Q: What chemical problem does this site on a bacterial Sel1 repeat family protein pose for a nanobody?

A: The largely helical surface mixes charged side chains with hydrophobic ones. A binder has to cover the greasy parts without stripping water from charges it cannot partner. The structures and binding effects discussed here are all computed, not measured.

Q: The target sequence is: MILADYIAGEEANQRGDRQTAFQEFYAAAQKGDGRAYGKLGSMYLYGLGTKKDYHQAYIWFHMGYLTGERESERFRDAASSMMNRKEYLKAVDAAEIQRVKLNLGTEPPQQMPPKPNR

The starting nanobody is: QVQLQESGGGLVQPGGSLRLSCAASGSSGGFTSMGWYRQTPGNQRELVATIASLGGTYYADSLKGRFTISRENAENTVYLQMNSLKPEDTAIYYCKYSERSRSLRLYDYWGQGTQVTVSS

Co-folded model of the target and the binder:
């Protein structure tokens, strides 16, 4: 079921249906499908299929970072640069709550061996 | 090394209340979150409630309204106030403590658990 939501999101994205893509990636992310975290973060960062939201972008890029997505750290930091100090601190607190909800670990997986993602 | 001391469990009649506490000692870093989980035989631990360093809280949907998590900063202690207890709340309750070390690595620590039994 989780795999179906992510794939449906990718298909919607390829046909340009940003609202459907957002809904499917959101569902996949809430169910713990780590492939959706960076996708959802990007959709919040750029307002794709949803209202632009740097707070939510920070949270979901941080989840992506924790699952080993290298790009997510950079995009998380970009989202943080768009927020003032009070907003940033609230996002950090909310990201910790989301980490606990998703039962994610405390650090990214160890550096990748020679089989890169294709 | 962080050590967690849980207390407040026990036997209570349905409709009763209990207050669990978890005191963390030996911390060398910055607190990020503390929370409570519970486990029944044959099942995975389930999240009950958590509180983050700036006061953000989360409660499992099925437990909202009956349980309240709070934190005492001076003693680095978290409490779970459990009201209107039901037999379904019978479980081992575990404290979880998360902190960031001076090397910025995040660490999770678990208590040994305290039994809560709600018996009619």
């Amino acid at each position: 079921m989780i795999l179906a939501d992510y794939i449906a999101g990718e298909e919607a994205n390829q046909r340009g249906d940003r609202q459907t893509a957002f809904q499917e990636f959101y569902a996949a992310a809430q169910k713990g499908d780590g492939r959706a975290y960076g996708k959802l973060g990007s959709m919040y960062l750029y307002g794709l299929g949803t209202k632009k939201d740097y707070h939510q972008a920070y949270i979901w890029f941080h989840m992506g970072y924790l699952t080993g997505e290298r790009e997510s750290e950079r995009f998380r930091d970009a989202a943080s640069s768009m927020m003032n100090r009070k907003e940033y601190l609230k996002a950090v607190d909310a990201a910790e709550i989301q980490r606990v909800k998703l039962n994610l670990g405390t650090e990214p997986p160890q550096q990748m061996p020679p089989k890169p993602n294709r | 090394q962080v050590q967690l001391q849980e207390s407040g469990g026990g036997l209570v009649q349905p409709g009763g209340s209990l207050r669990l506490s978890c005191a963390a000692s030996g911390s060398s870093g910055g607190f990020t979150s503390m929370g409570w989980y519970r486990q029944t035989p044959g099942n995975q631990r389930e999240l009950v409630a958590t509180i983050a360093s700036l006061g953000g809280t989360y409660y499992a949907d099925s437990l909202k309204g009956r349980f309240t998590i709070s934190r005492e900063n001076a003693e680095n202690t978290v409490y779970l106030q459990m009201n209107s207890l039901k037999p379904e709340d019978t479980a081992i309750y575990y404290c979880k403590y998360s902190e960031r070390s001076r090397s910025l690595r995040l660490y999770d620590y678990w208590g040994q658990g305290t039994q809560v039994t709600v018996s009619s």

Numbering runs sequentially along each chain, with no antibody scheme. What happens with S33R, Y58Q and R105K in the binder?

A: S33 in CDR1 hydrogen-bonds to target E96, Y58 in CDR2 lies against target I97 and K101, and R105 in CDR3 touches target E107. The modelled interaction gets much weaker, so the parent sequence, the best so far, stays. No reliable pose emerges. Arginine may crowd position 33, but the changes cannot be separated.

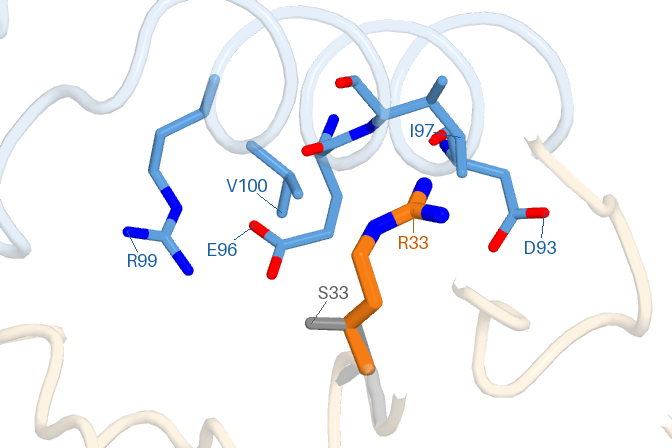
S33R laid onto the earlier pose near target E96, R99 and V100, with the old side chain gray, the new one orange and target residues blue. The close-ups each come from a single predicted structure, whose polar contacts are dashed; some don't hold up in repeat predictions, and the text doesn't count them.

Q: What about S98L?

A: This CDR3 serine only grazes target E96 and R99. Predicted strength is about the same, and serine stays. Leucine reaches target T106, but binder L106 loses its backbone hydrogen bond there, and binder D108 its salt bridge to target R99. Gain and losses may cancel.

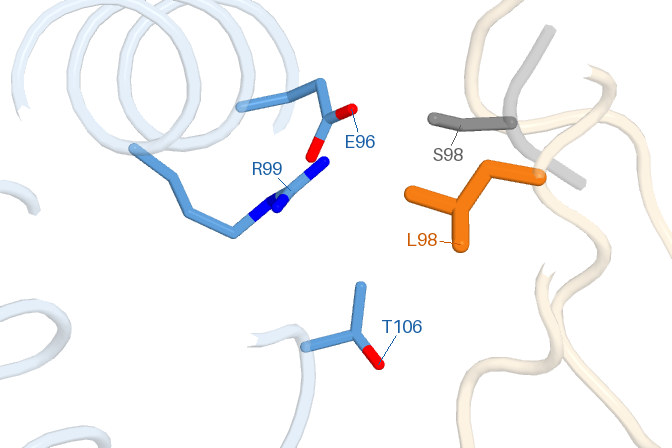
S98L beside target E96, R99 and T106.

Q: And T32H with S33F?

A: Both CDR1 residues face target E96, T32 brushing it and S33 hydrogen-bonding to it. The modelled interaction weakens sharply, and the pair is dropped. There is no dependable pose to inspect, though phenylalanine cannot supply serine's hydrogen bond, and the rings may be too bulky.

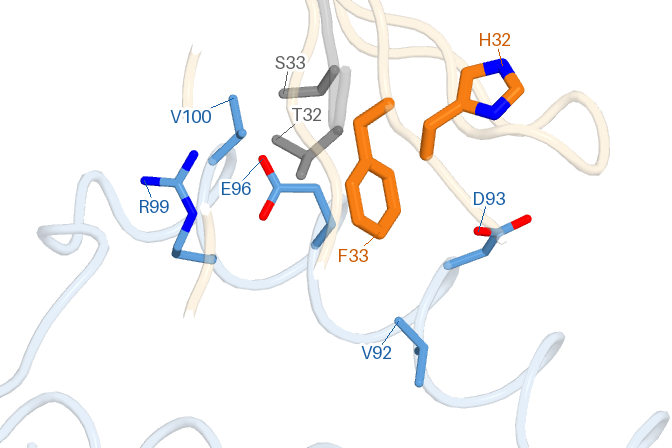
T32H and S33F near target V92, D93 and E96.

Q: How do Y58W and K96D fare?

A: Binder Y58 rests on target I97 and K101, while K96 in CDR3 sits near the like-charged target R99. This candidate is far weaker in the model and is set aside. Reversing the charge looks attractive on paper, but without a trustworthy pose, contacts cannot explain the loss or assign it to either change.

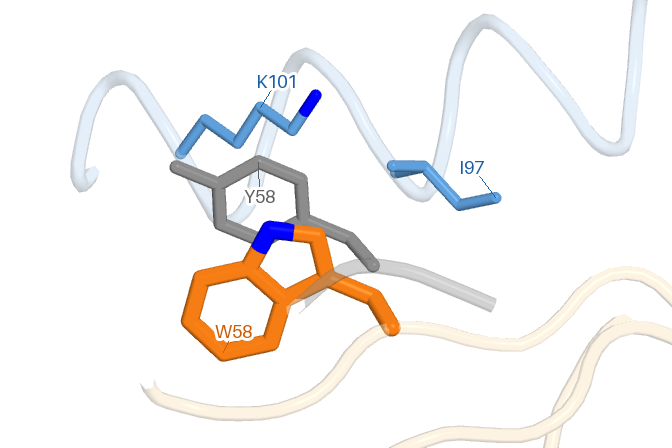
Y58W with target I97 and K101.

Q: What does T32V do?

A: Threonine makes only glancing contact with target E96. With valine the modelled interaction gets stronger, and this becomes the parent sequence. V32 settles against E96, and framework L47 gains contact with target K101. Swapping a hydroxyl for a methyl probably suits the carbon portion of the glutamate while adding little bulk.

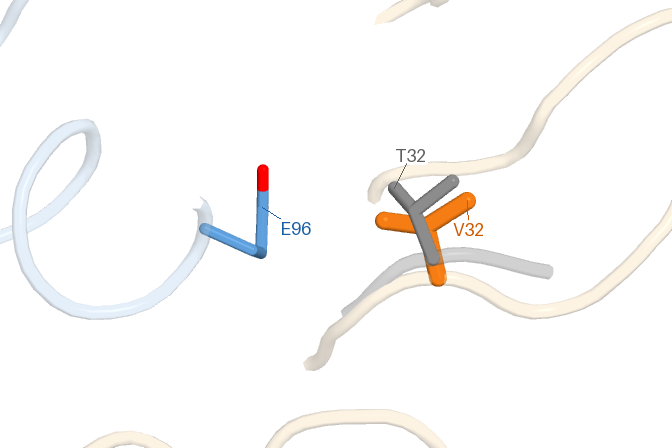
T32V beside target E96.

Q: And G55Q?

A: This CDR2 glycine scarcely reaches target D93. The modelled interaction holds level, so glycine remains. Glutamine engages D93 no more closely, which suggests it has little to add. Binder L47 slips off target K101, and binder Y58 off target I97, at no evident cost.

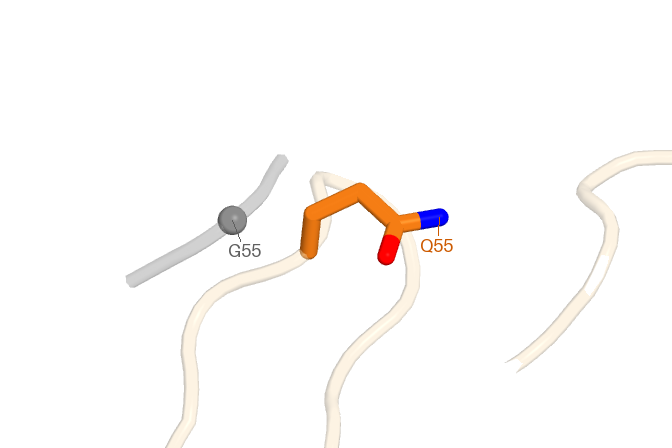
G55Q, with no target residue close enough to draw.

Q: What comes of S33A?

A: Serine both touches and hydrogen-bonds to target E96. Alanine makes the modelled interaction much weaker and is not kept. No convincing pose remains. Since this change removes only the hydroxyl, crowding is unlikely, and the hydrogen bond appears important.

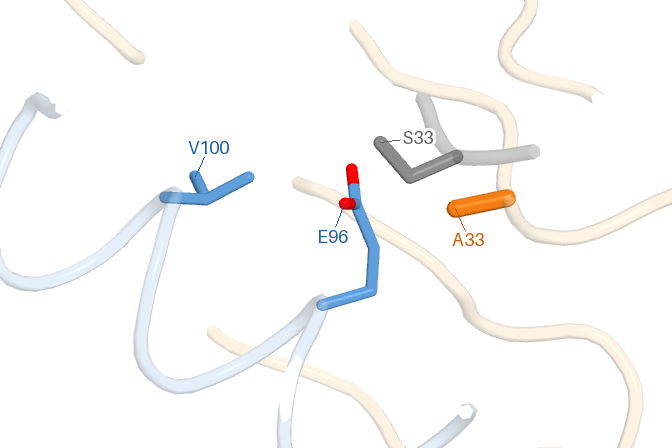
S33A near target E96 and V100.

Q: What about Y58L with L104R?

A: Binder Y58 contacts target I97 and K101, while L104 in CDR3 has no steady partner. Together the changes strengthen the modelled interaction, and both carry forward. L58 touches target I97, V100 and K101, whereas R104 finds no lasting contact. Binder L54 gains target K90, although L47 leaves target K101 and G56 loses its backbone bond to target D93. Leucine may fit this hydrophobic patch better, but its effect is not isolated.

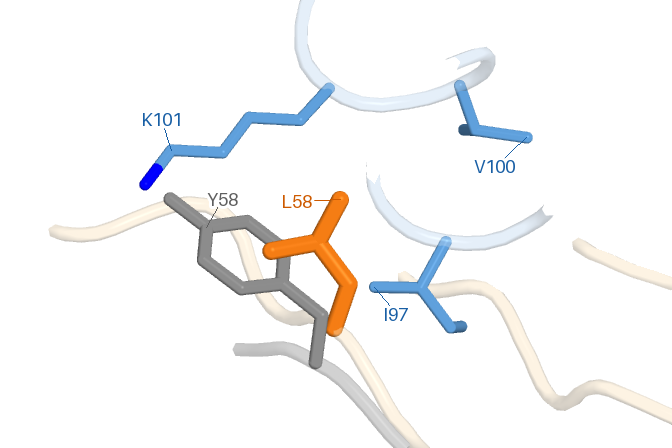
Y58L with target I97, V100 and K101.

Q: How do S53I, R100F and S103R fare together?

A: S53 in CDR2 hydrogen-bonds to target D93 through side chain and backbone; neither CDR3 residue has a regular partner. The modelled interaction grows stronger, and all three join the parent sequence. In a shifted pose, I53 lies against target V92 and D93, F100 meets target H62 and V92, and R103 skims target E73 and R76. Binder V32 also reaches V92, and A52 moves from target I97 to D93 and E96. Burying the surface around V92 is a plausible reason, with no single change clearly responsible.

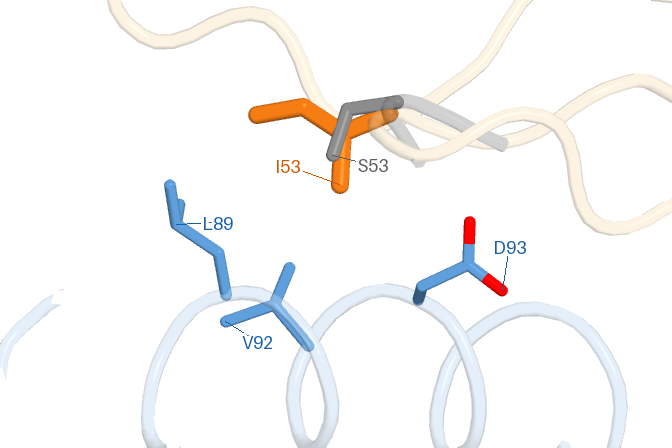
S53I near target L89, V92 and D93, with the old binder laid onto the new pose.

Q: And G56Y with R104K?

A: In the current pose, the backbone of G56 again bonds to target D93, while R104 has a backbone hydrogen bond with target R76 and also bonds to target S80. A far weaker modelled interaction results, and neither change stays. The pose is unresolved. Tyrosine may not fit where glycine sits, though lysine could contribute.

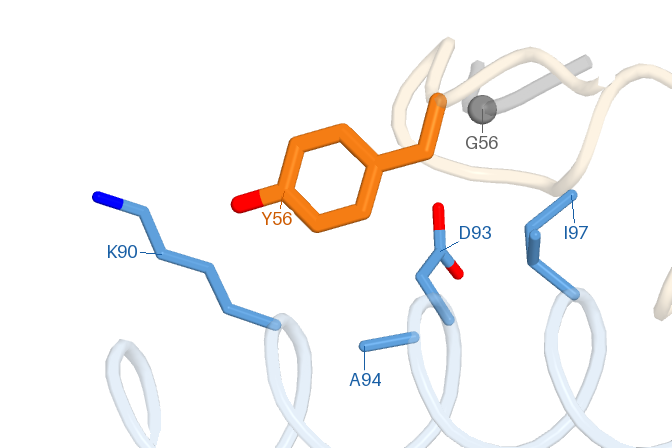
G56Y among target K90, D93, A94 and I97.

Q: What does S33E do?

A: It replaces the serine bonded to target E96. Predicted binding gets much weaker, so serine is retained. No credible pose is found, but a longer, negative side chain would be expected to repel E96 while giving up the hydrogen bond.

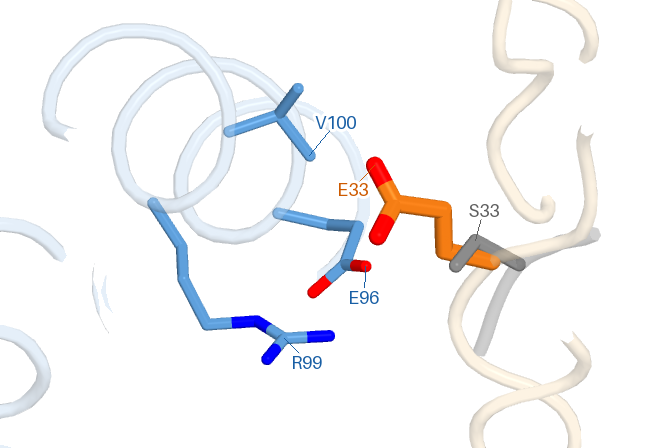
S33E laid onto the earlier pose, near target E96, R99 and V100.

Q: What about L106G?

A: This CDR3 leucine nestles among target L66, R99 and T106, with a backbone hydrogen bond to target Y65. The modelled interaction weakens greatly, and leucine stays. Glycine makes backbone bonds to target T106 and E107, but the pose shifts, pulling binder V32 and I53 off target V92. The leucine probably anchors the loop and helps position the rest.

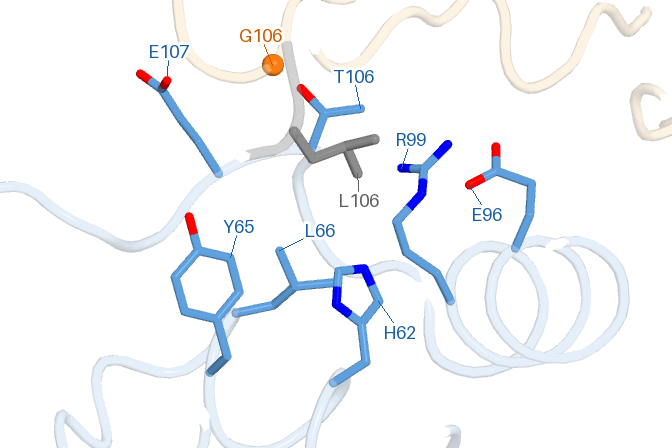
L106G with target Y65, L66, R99, T106 and E107.

Q: And I53F with L54M?

A: I53 covers target V92 and D93; L54 touches target L89, K90 and D93, with a backbone bond to the last. The pair leaves the modelled interaction much weaker and is discarded. The pose moves, F53 makes only a backbone bond to D93, and M54 misses K90. Binder V32 loses target V92, and F100 loses target H62. The new shapes seem to fit the helix poorly, though either could be the cause.

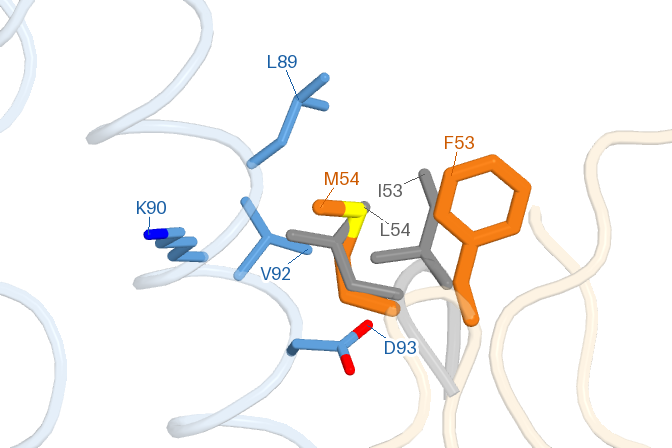
I53F and L54M beside target L89, K90, V92 and D93.

Q: What happens with I53Y, G56Y and R105Y?

A: I53 sits against target V92 and D93, G56 bonds to D93 through its backbone, and R105 now forms a salt bridge with target E73. The modelled interaction is far weaker, leaving the parent sequence unchanged. No pose can be trusted. Crowding in CDR2 and removal of the salt bridge are both possible reasons.

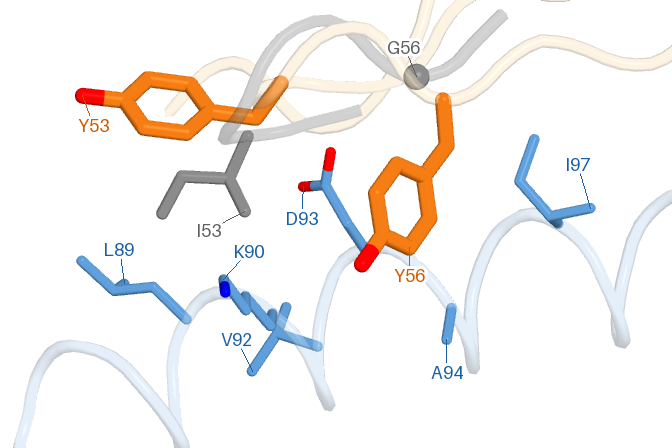
I53Y and G56Y near target V92, D93, A94 and I97.

Q: How does G56S fare?

A: Glycine offers target D93 just its backbone hydrogen bond. Serine makes the modelled interaction stronger and is adopted. It hydrogen-bonds to D93 and touches target I97, although binder I53 loses target V92 and G55 loses a backbone bond to D93. A small polar side chain apparently uses space that may be too tight for tyrosine.

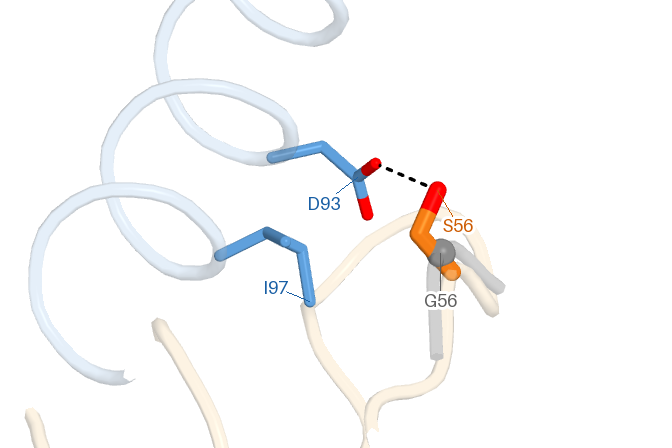
G56S with target D93 and I97.

Q: And R104Q?

A: Here R104 has only a backbone hydrogen bond with target R76. Predicted strength is essentially unchanged, so arginine stays. Glutamine keeps that bond, hydrogen-bonds to the target's Y58, D77 and Y88, and leans on Y88. The new bonds may merely repay the cost of displacing water.

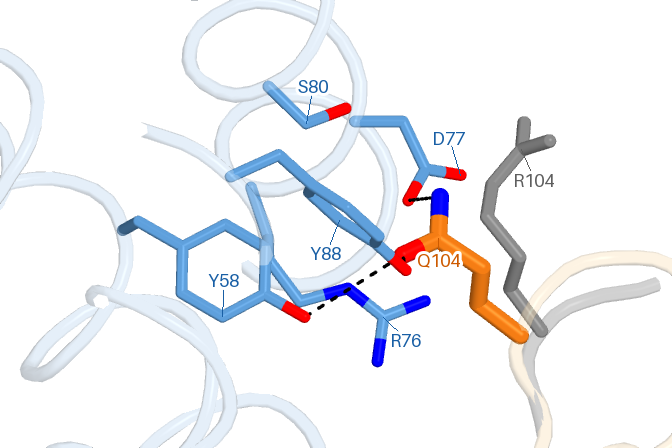
R104Q among target Y58, R76, D77 and Y88.

Q: What about R104T with Y109Q?

A: R104 has its backbone bond to target R76, and Y109 in CDR3 has no persistent contact. The modelled interaction stays much the same, and neither change is taken up. T104 preserves the bond and touches target D77, while Q109 remains unengaged. A backbone contact probably tolerates several side chains.

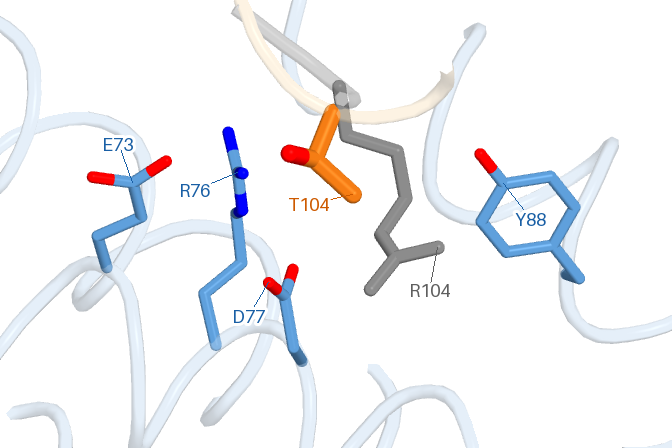
R104T near target E73, R76, D77 and Y88.

Q: Which candidate is best overall?

A: The one carrying T32V, S53I, G56S, Y58L, R100F, S103R and L104R. Its modelled interaction is far stronger than the starting nanobody's, and its interface is confidently predicted.

Its sequence is: QVQLQESGGGLVQPGGSLRLSCAASGSSGGFVSMGWYRQTPGNQRELVATIAILGSTLYADSLKGRFTISRENAENTVYLQMNSLKPEDTAIYYCKYSEFSRRRRLYDYWGQGTQVTVSS

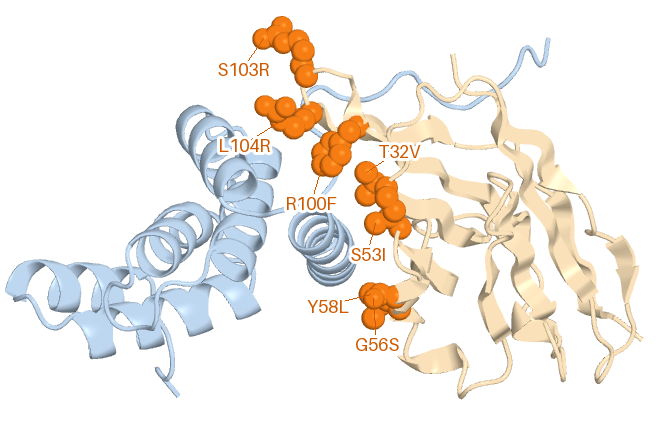
The whole final complex, target pale blue and binder pale orange, with side chains that differ from the start as orange spheres.

Q: So what does this target want from a binder?

A: The predictions favor small hydroxyl groups facing its acids: binder S33 at target E96 and S56 at target D93. Around these they favor hydrophobic cover, with V32 against target V92 and E96, I53 and L54 along target L89 to D93, L58 at target V100 and K101, and F100 by target H62 and V92. Of that hydrophobic set, only V32 has a separately established benefit in the model.

In CDR3, they favor keeping leucine at 106. Binder R105 and D108 pair with target E73 and R99, though neither is changed alone, while positions 55, 98 and 104 show some tolerance.

The predictions argue against replacing S33 or stripping away the side chain of L106. Less certainly, because those changes come in combinations, they also argue against aromatic rings at 53 and 56, where compact side chains seem to suit the target helix.